# Shaping a minibinder against a KTSC domain

How does a small helical protein grip a surface that is partly greasy and partly charged? The site on our target, a KTSC domain-containing protein from Chlamydiales bacterium 38-26, spreads across strands and loops, mixing aromatic and aliphatic side chains with aspartates, serines and an arginine. A binder has to cover the oily patches without stranding the polar groups beside them.

Target sequence: MENRKSITCGIGFADSEALSFKSDKDTVTVYLQAWNGVILKIEFIDYLCFFNLNTQYISDLCENSTGDLLQKVLDRHYQEIPFDHGYKLYQFIDISDDPVTEIVCKNLLITDVKDYP

Starting binder, 94 residues: MNEEDEDEFIDLIMAAMKYGGVVRRLKELLREEVGDDEEVRRIFEAYKEFRLGSIKAMMGGDRAVARAIARRYLSEETLEILKALFRRVLREAQ

Predicted starting complex, target first:
């Protein structure tokens, strides 16, 4: 049914509160407060697509190597899609198990930050 | 429902928060255990209402508030079903 894989970074994303979703032309930046109060900065550099329902609570962060949005974005980005293009669909999942924020990007960076700007 | 049952449920949820895919697995197990689609939907909606109302209390350690919200949204039968399912989720994750 779904091929999404949960991303782990030593802290689970269940019971996370999304503090902000910010984007400029090059980067999407998401700040989450994890269940234990730690603030995580999640960066998607050189993203191709950012879809956001602006949901308050997140139950999971997943990556997916397939999906309609990913395919549509790749079809737009490339004249001929390379076999090893490296793009994934990253999905923030809400408490209903629905993807509510989706980003097409090759990688993400997660850092533990002391201050929420 | 008594406080011990409610506290056990809260403890199970808090323990599960460390892992990924918890909500997806809970939905799968609920369908398997209950079978009836309408009943599955009702139980999962009650769970969602409980979680939405209780997230802040649980993060802040306010057990009295979390228990009160559990009593508001979950019947004794629903609570026992969810406890059993969370125990299975935790066994699988560990």
């Amino acid at each position: 049914m779904e091929n999404r894989k949960s991303i782990t970074c030593g802290i689970g994303f269940a019971d996370s509160e999304a503090l902000s979703f910010k984007s400029d032309k090059d980067t999407v930046t998401v700040y989450l407060q994890a269940w234990n109060g730690v603030i995580l900065k999640i960066e998607f550099i050189d993203y191709l697509c950012f879809f956001n329902l602006n949901t308050q609570y997140i139950s999971d962060l997943c990556e997916n190597s397939t999906g309609d949005l990913l395919q549509k974005v790749l079809d737009r980005h490339y004249q001929e899609i390379p076999f090893d293009h490296g793009y994934k669909l990253y999905q923030f999942i809400d408490i209903s198990d629905d993807p509510v924020t989706e980003i097409v990007c090759k990688n993400l960076l997660i850092t533990d930050v002391k201050d929420y700007p | 429902m008594n406080e011990e049952d409610e506290d056990e449920f809260i403890d199970l949820i808090m323990a599960a928060m460390k892992y990924g895919g918890v909500v997806r697995r809970l939905k799968e197990l609920l369908r398997e255990e209950v079978g009836d689609d309408e009943e599955v939907r009702r139980i999962f909606e009650a769970y969602k209402e409980f979680r939405l109302g209780s997230i802040k209390a649980m993060m802040g350690g306010d057990r009295a508030v979390a228990r009160a919200i559990a009593r508001r949204y979950l019947s004794e039968e629903t609570l026992e079903i969810l406890k059993a399912l969370f125990r299975r989720v935790l066994r699988e994750a560990q």

Every structure and verdict here comes from computation, and no affinity has been measured. Each round mutates the running best and is judged against it.

## Round 1: M to L at position 17, R to Y at position 24

Problem: Is the predicted effect of this pair on affinity positive, negative or null?

Solution: Negative. In the starting binder, M17 on helix 1 rests against the target's A14, D15 and W35, while R24 on helix 2 lies against its R4 and D97. The mutant cannot be placed reliably, so its contacts are unknown and neither mutation can be singled out. We keep the starting design.

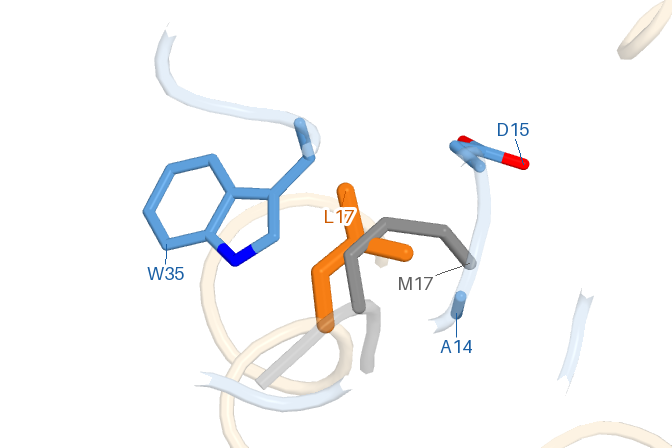
M to L at binder position 17 beside target A14, D15 and W35, with the old side chain gray, the new one orange and target residues blue. Only one of the repeated predictions is pictured each time, with dashes for its possible hydrogen bonds; some don't hold up in repeat predictions, and the text doesn't count them.

## Round 2: M to E at position 17

Problem: Is it true that this mutation would leave predicted binding unaffected?

Solution: Yes, essentially. Glutamate touches the target's A14, D15 and W35 as methionine does, although it brings a negative charge close to D15. Perhaps keeping those contacts is enough to tolerate the repulsion. M17 stays.

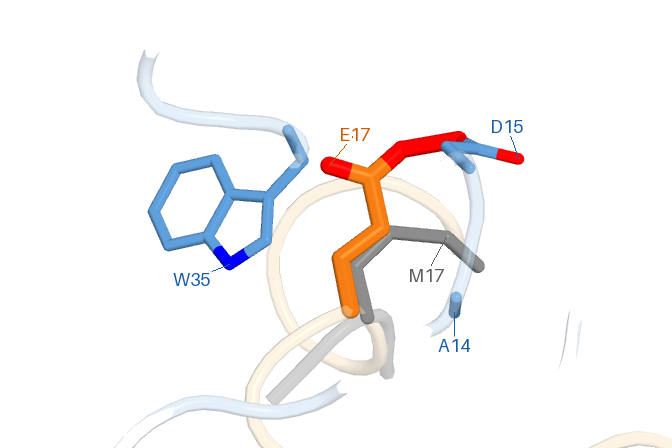
M to E at binder position 17, with target A14, D15 and W35.

## Round 3: N to S at position 2

Problem: Does this mutation tend to improve or spoil modelled binding?

Solution: It seems to do neither. Position 2 sits in a loop at the start of the binder, where neither polar side chain keeps hold of the target. N2 stays.

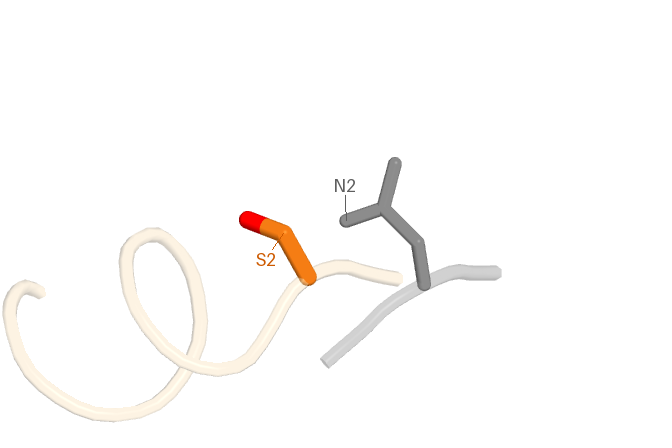
N to S at binder position 2, with no target residue near enough to draw.

## Round 4: M to K at position 14, M to A at position 59

Problem: Does this pair damage predicted binding?

Solution: It doesn't; binding is stable. Binder position 14, on helix 1, has no lasting contact with either side chain. On helix 3, M59 only grazes the target's D15, Q33, A34 and W35, and alanine still brushes W35, so there is probably little to lose. Neither mutation is kept.

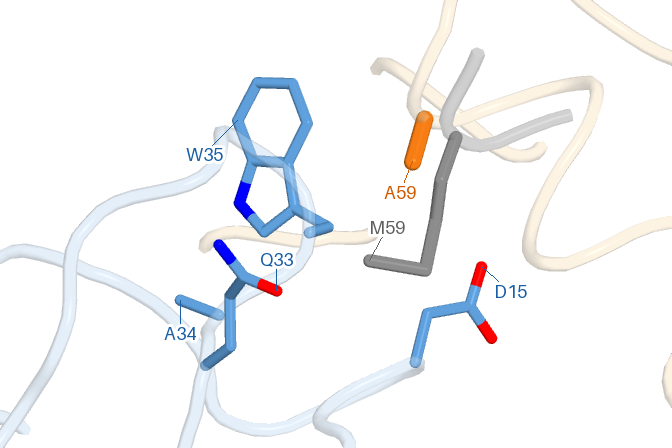
M to A at binder position 59, with target D15, Q33, A34 and W35.

## Round 5: M to Y at position 17

Problem: Does this mutation reduce the binder's predicted affinity?

Solution: No, it raises it greatly. Tyrosine keeps methionine's contacts with the target's A14, D15 and W35 and adds a hydrogen bond to D15. Elsewhere, the binder's R24 gains a salt bridge to target D97, while its K27 stops resting against that residue.

Tyrosine plausibly suits this mixed patch because it offers both a ring for the nonpolar neighbours and a hydroxyl for the aspartate. This design becomes the running best.

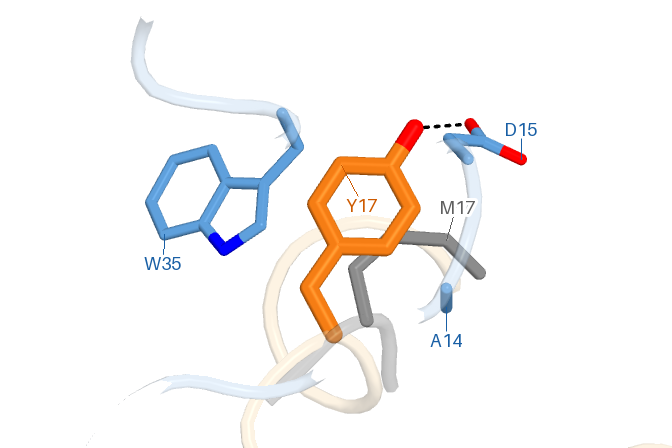
M to Y at binder position 17, with target A14, D15 and W35.

## Round 6: I to K at position 55

Problem: Is the computed effect on affinity positive, negative or null?

Solution: Negative. Like isoleucine, lysine at this helix 3 position lies against the target's D15 and Y57, and it adds a salt bridge to target E17. Helix 1 and the following loop also gain contacts with target W35 and G12.

But the binder's V23 loses target D97, and its F44 and K48 no longer nestle against S96. The binder seems to shift, giving up more than the new salt bridge repays. I55 stays.

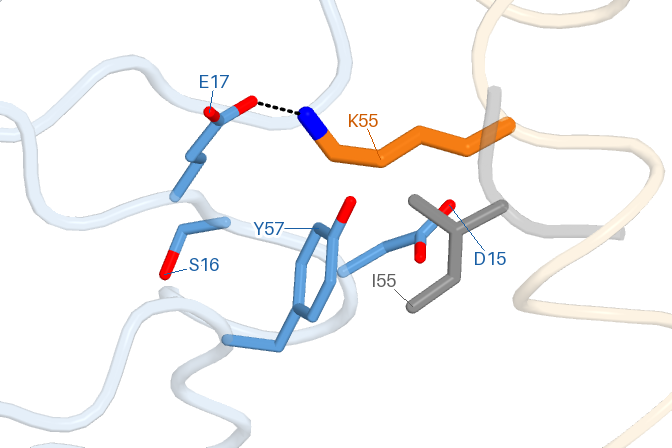
I to K at binder position 55, with target D15, S16, E17 and Y57.

## Round 7: R to S at position 51, I to V at position 55

Problem: Would these two helix 3 mutations leave predicted binding unaffected?

Solution: No, binding would drop. The binder's R51 forms a salt bridge with target D15 and leans on I95, whereas serine offers only a hydrogen bond to D15. Valine keeps isoleucine's contacts with D15 and Y57.

The shift from round 6 recurs, with gains at target G12 and W35 and losses at S96 and D97. The missing salt bridge is a reasonable suspect, but the two mutations cannot be separated here. Both are dropped.

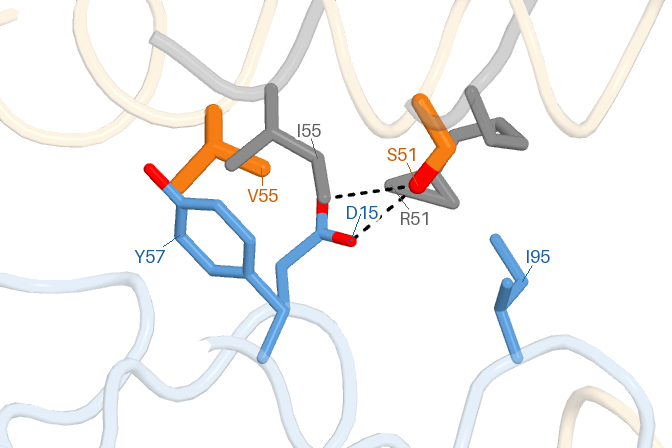
R to S at binder position 51 and I to V at 55, with target D15, Y57 and I95.

## Round 8: A to L at position 16

Problem: Is this mutation expected to improve or spoil binding?

Solution: It tends to improve it. Neither side chain at this helix 1 position stays in touch with the target, so the contacts don't explain the gain. Leucine might steady the helix that carries the binder's Y17, but that is a guess. L16 joins the running best.

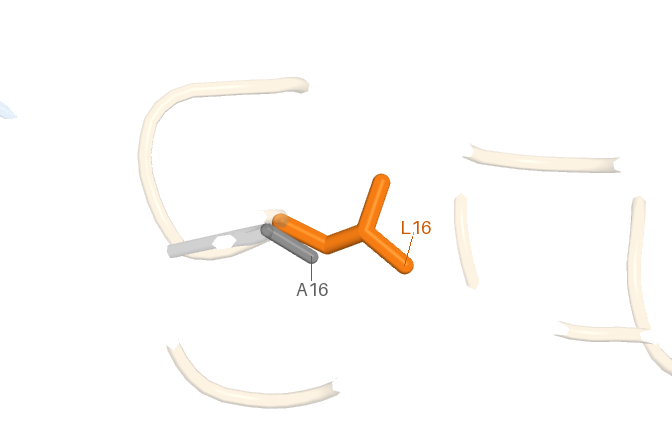
A to L at binder position 16, with no target residue within drawing range.

## Round 9: G to A at position 60

Problem: Does this mutation harm modelled binding?

Solution: It doesn't; binding holds steady. Alanine generally suits a helix better than glycine, but this spot on the binder's helix 3 engages the target with neither. G60 stays.

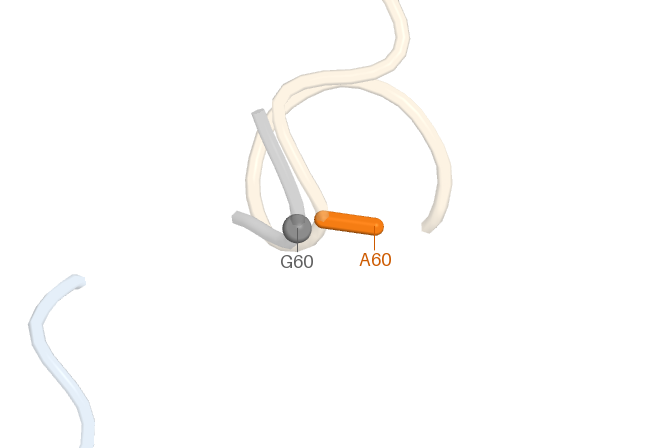
G to A at binder position 60, with no target residue close enough to show.

## Round 10: R to E at position 51

Problem: Does this mutation reduce predicted affinity?

Solution: Yes, sharply. The binder's R51 pairs with target D15, and with glutamate in its place the model finds no trustworthy arrangement of the complex. Reversing the charge probably turns attraction into repulsion. That fits round 7, whose variant also lacks this salt bridge. R51 stays.

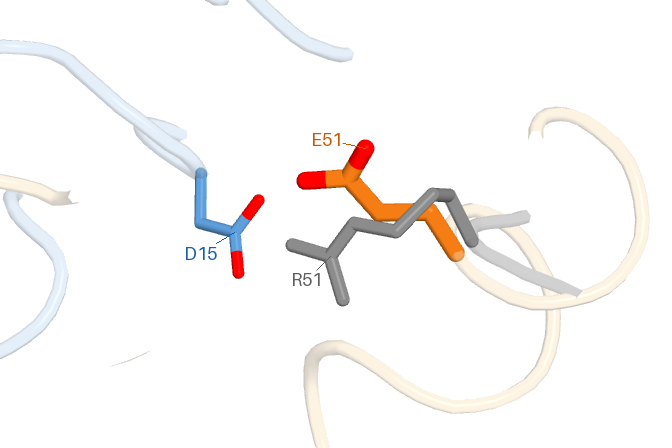
R to E at binder position 51, laid onto the earlier design's pose, with target D15.

## Round 11: G to Q at position 20

Problem: Is the modelled effect on affinity positive, negative or null?

Solution: Strongly negative. G20, in the loop between the binder's first two helices, skims the target's S6 and D60. Glutamine presses against S6, and the neighbouring binder G21 loses its backbone hydrogen bond to that serine, although binder K27 regains contact with target D97.

The loop likely needs glycine's small size or backbone freedom to approach so closely. G20 stays.

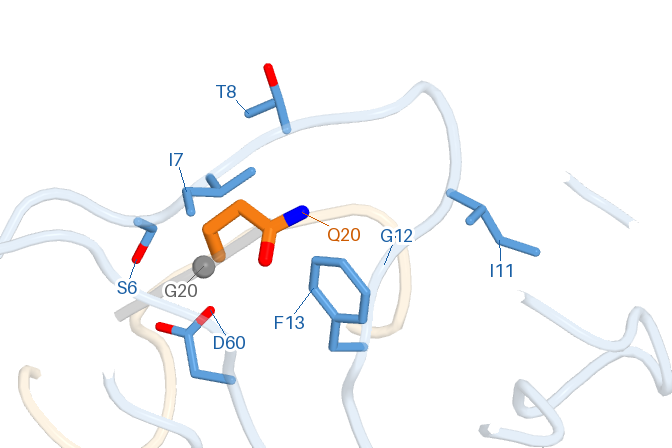
G to Q at binder position 20, with target residues including S6, G12 and D60.

## Round 12: R to Y at position 24

Problem: Would this mutation on its own leave predicted binding unaffected?

Solution: No, binding would drop steeply. Despite their like charges, the binder's R24 lies against target R4 and hydrogen bonds to its backbone, while also touching D97. Tyrosine touches both residues but loses the bond. The binder's K27 also gives up its hydrogen bond to the backbone of target S96, settling against D97.

These polar links appear to matter more than relief from repulsion. The mutation may also have contributed to round 1's result, though the background differs. R24 stays.

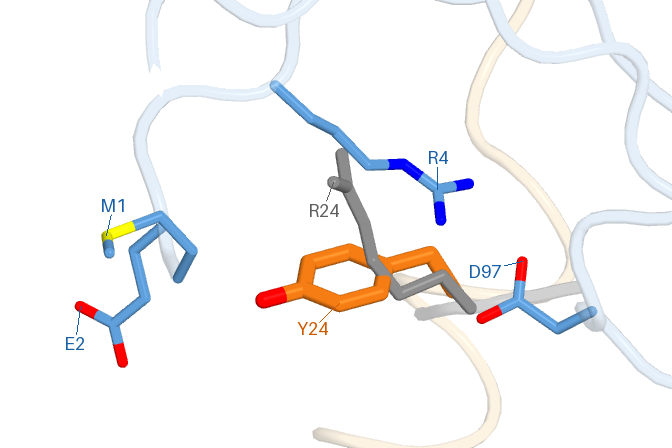
R to Y at binder position 24, with target M1, E2, R4 and D97.

## Round 13: Y to W at position 17

Problem: Does this mutation tend to improve or spoil computed binding?

Solution: It spoils it badly. Tryptophan still meets target W35 and reaches I11, but it leaves A14 and D15, forfeiting tyrosine's hydrogen bond. On helix 3, the binder's L52 gains target Y57 while K48 loses its close fit against S96.

Aromatic character alone seems insufficient, and the larger ring probably cannot sit where tyrosine does. Y17 stays.

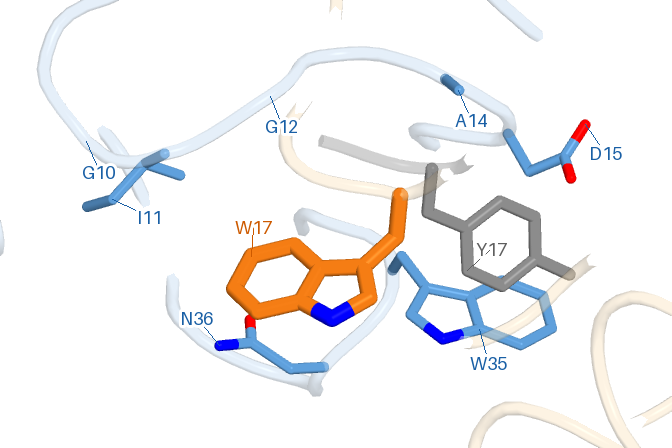
Y to W at binder position 17, with target residues including I11, A14, D15 and W35.

## Round 14: K to P at position 18, F to L at position 86

Problem: Does this pair weaken predicted binding?

Solution: It doesn't; binding improves. Binder position 18, in the loop after helix 1, just brushes the target's I11 and G12 as either lysine or proline. Position 86, on helix 5, has no regular target contact before or after. Elsewhere, the binder's K48 and R51 both settle against target I95.

Proline may stiffen the loop beside Y17, or leucine may adjust the fold, and this round cannot tell which helps. Both enter the running best.

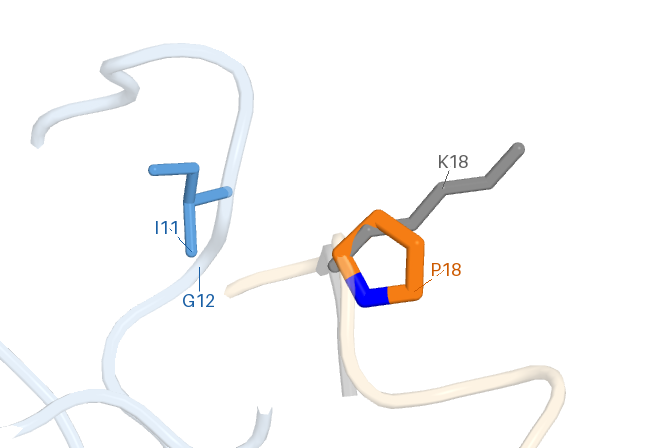
K to P at binder position 18, with target I11 and G12.

## Round 15: F to Y at position 9

Problem: Does this mutation lower the expected affinity?

Solution: No, it leaves it about as is. Neither ring at this helix 1 position holds a contact with the target, and the added hydroxyl finds no steady partner there. F9 stays.

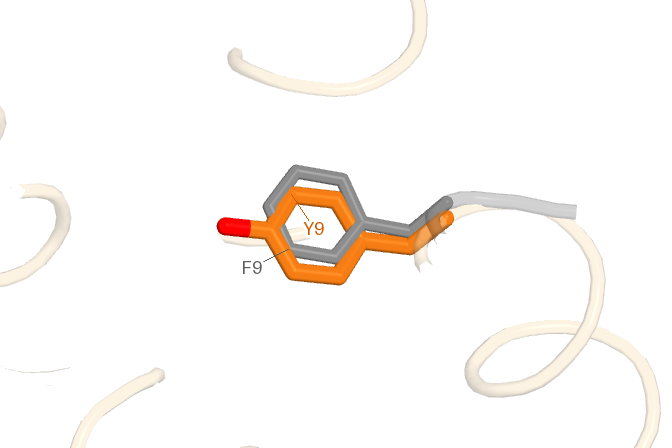
F to Y at binder position 9, with no target residue near enough to appear.

## Round 16: L to A at position 85

Problem: Is the predicted effect on affinity positive, negative or null?

Solution: Null. Neither side chain at this helix 5 position consistently touches the target, which may be why trimming it matters so little. L85 stays.

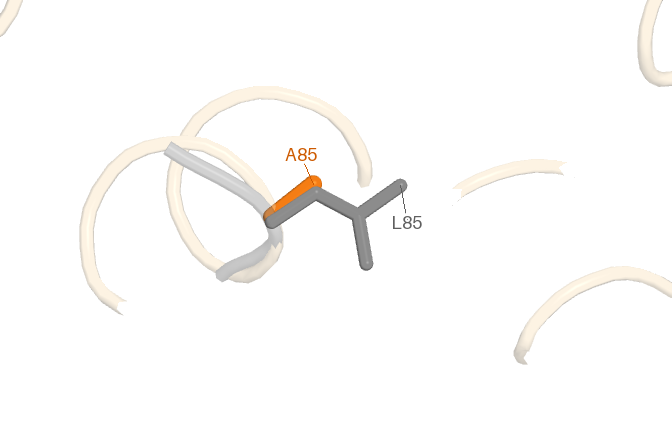
L to A at binder position 85, with no target residue close enough to draw.

## What this target wants

The overall best is the round 14 design, carrying A to L at position 16, M to Y at 17, K to P at 18 and F to L at 86. Its interface is modelled with confidence, and it is predicted to bind far better than the start.

Final binder: MNEEDEDEFIDLIMALYPYGGVVRRLKELLREEVGDDEEVRRIFEAYKEFRLGSIKAMMGGDRAVARAIARRYLSEETLEILKALLRRVLREAQ

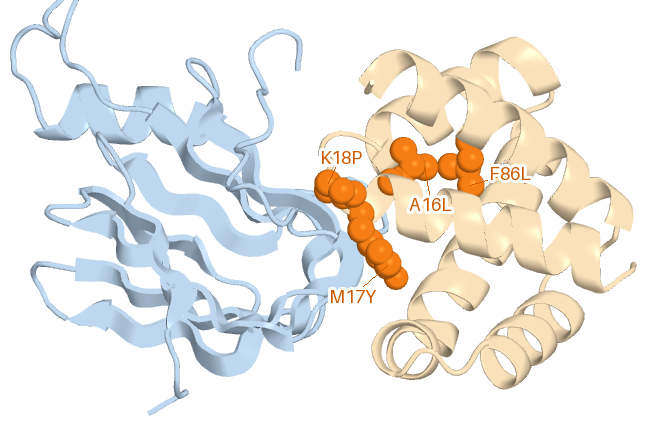
The final complex, with the target pale blue, the binder pale orange and side chains that differ from the start as orange spheres.

The predictions favor serving target D15 with two binder residues: tyrosine at 17, which hydrogen bonds to it while covering A14 and W35, and arginine at 51, which supplies a salt bridge. They favor glycine at binder position 20, where the backbone of the adjacent G21 bonds to target S6 and D60, and arginine at 24 to reach the backbone of target R4. Isoleucine at 55 is preferred to lysine against target Y57.

The binder's V23, K27, F44, K48 and L52 complete the modelled grip around target I95, S96 and D97, though none is mutated here. L16 and the P18 and L86 pair are worth keeping despite little direct contact.

The changes to avoid, by these predictions, are tryptophan at binder position 17, glutamine at 20, tyrosine at 24, a negative charge at 51, and new contacts that come at the cost of the hold on target S96 and D97.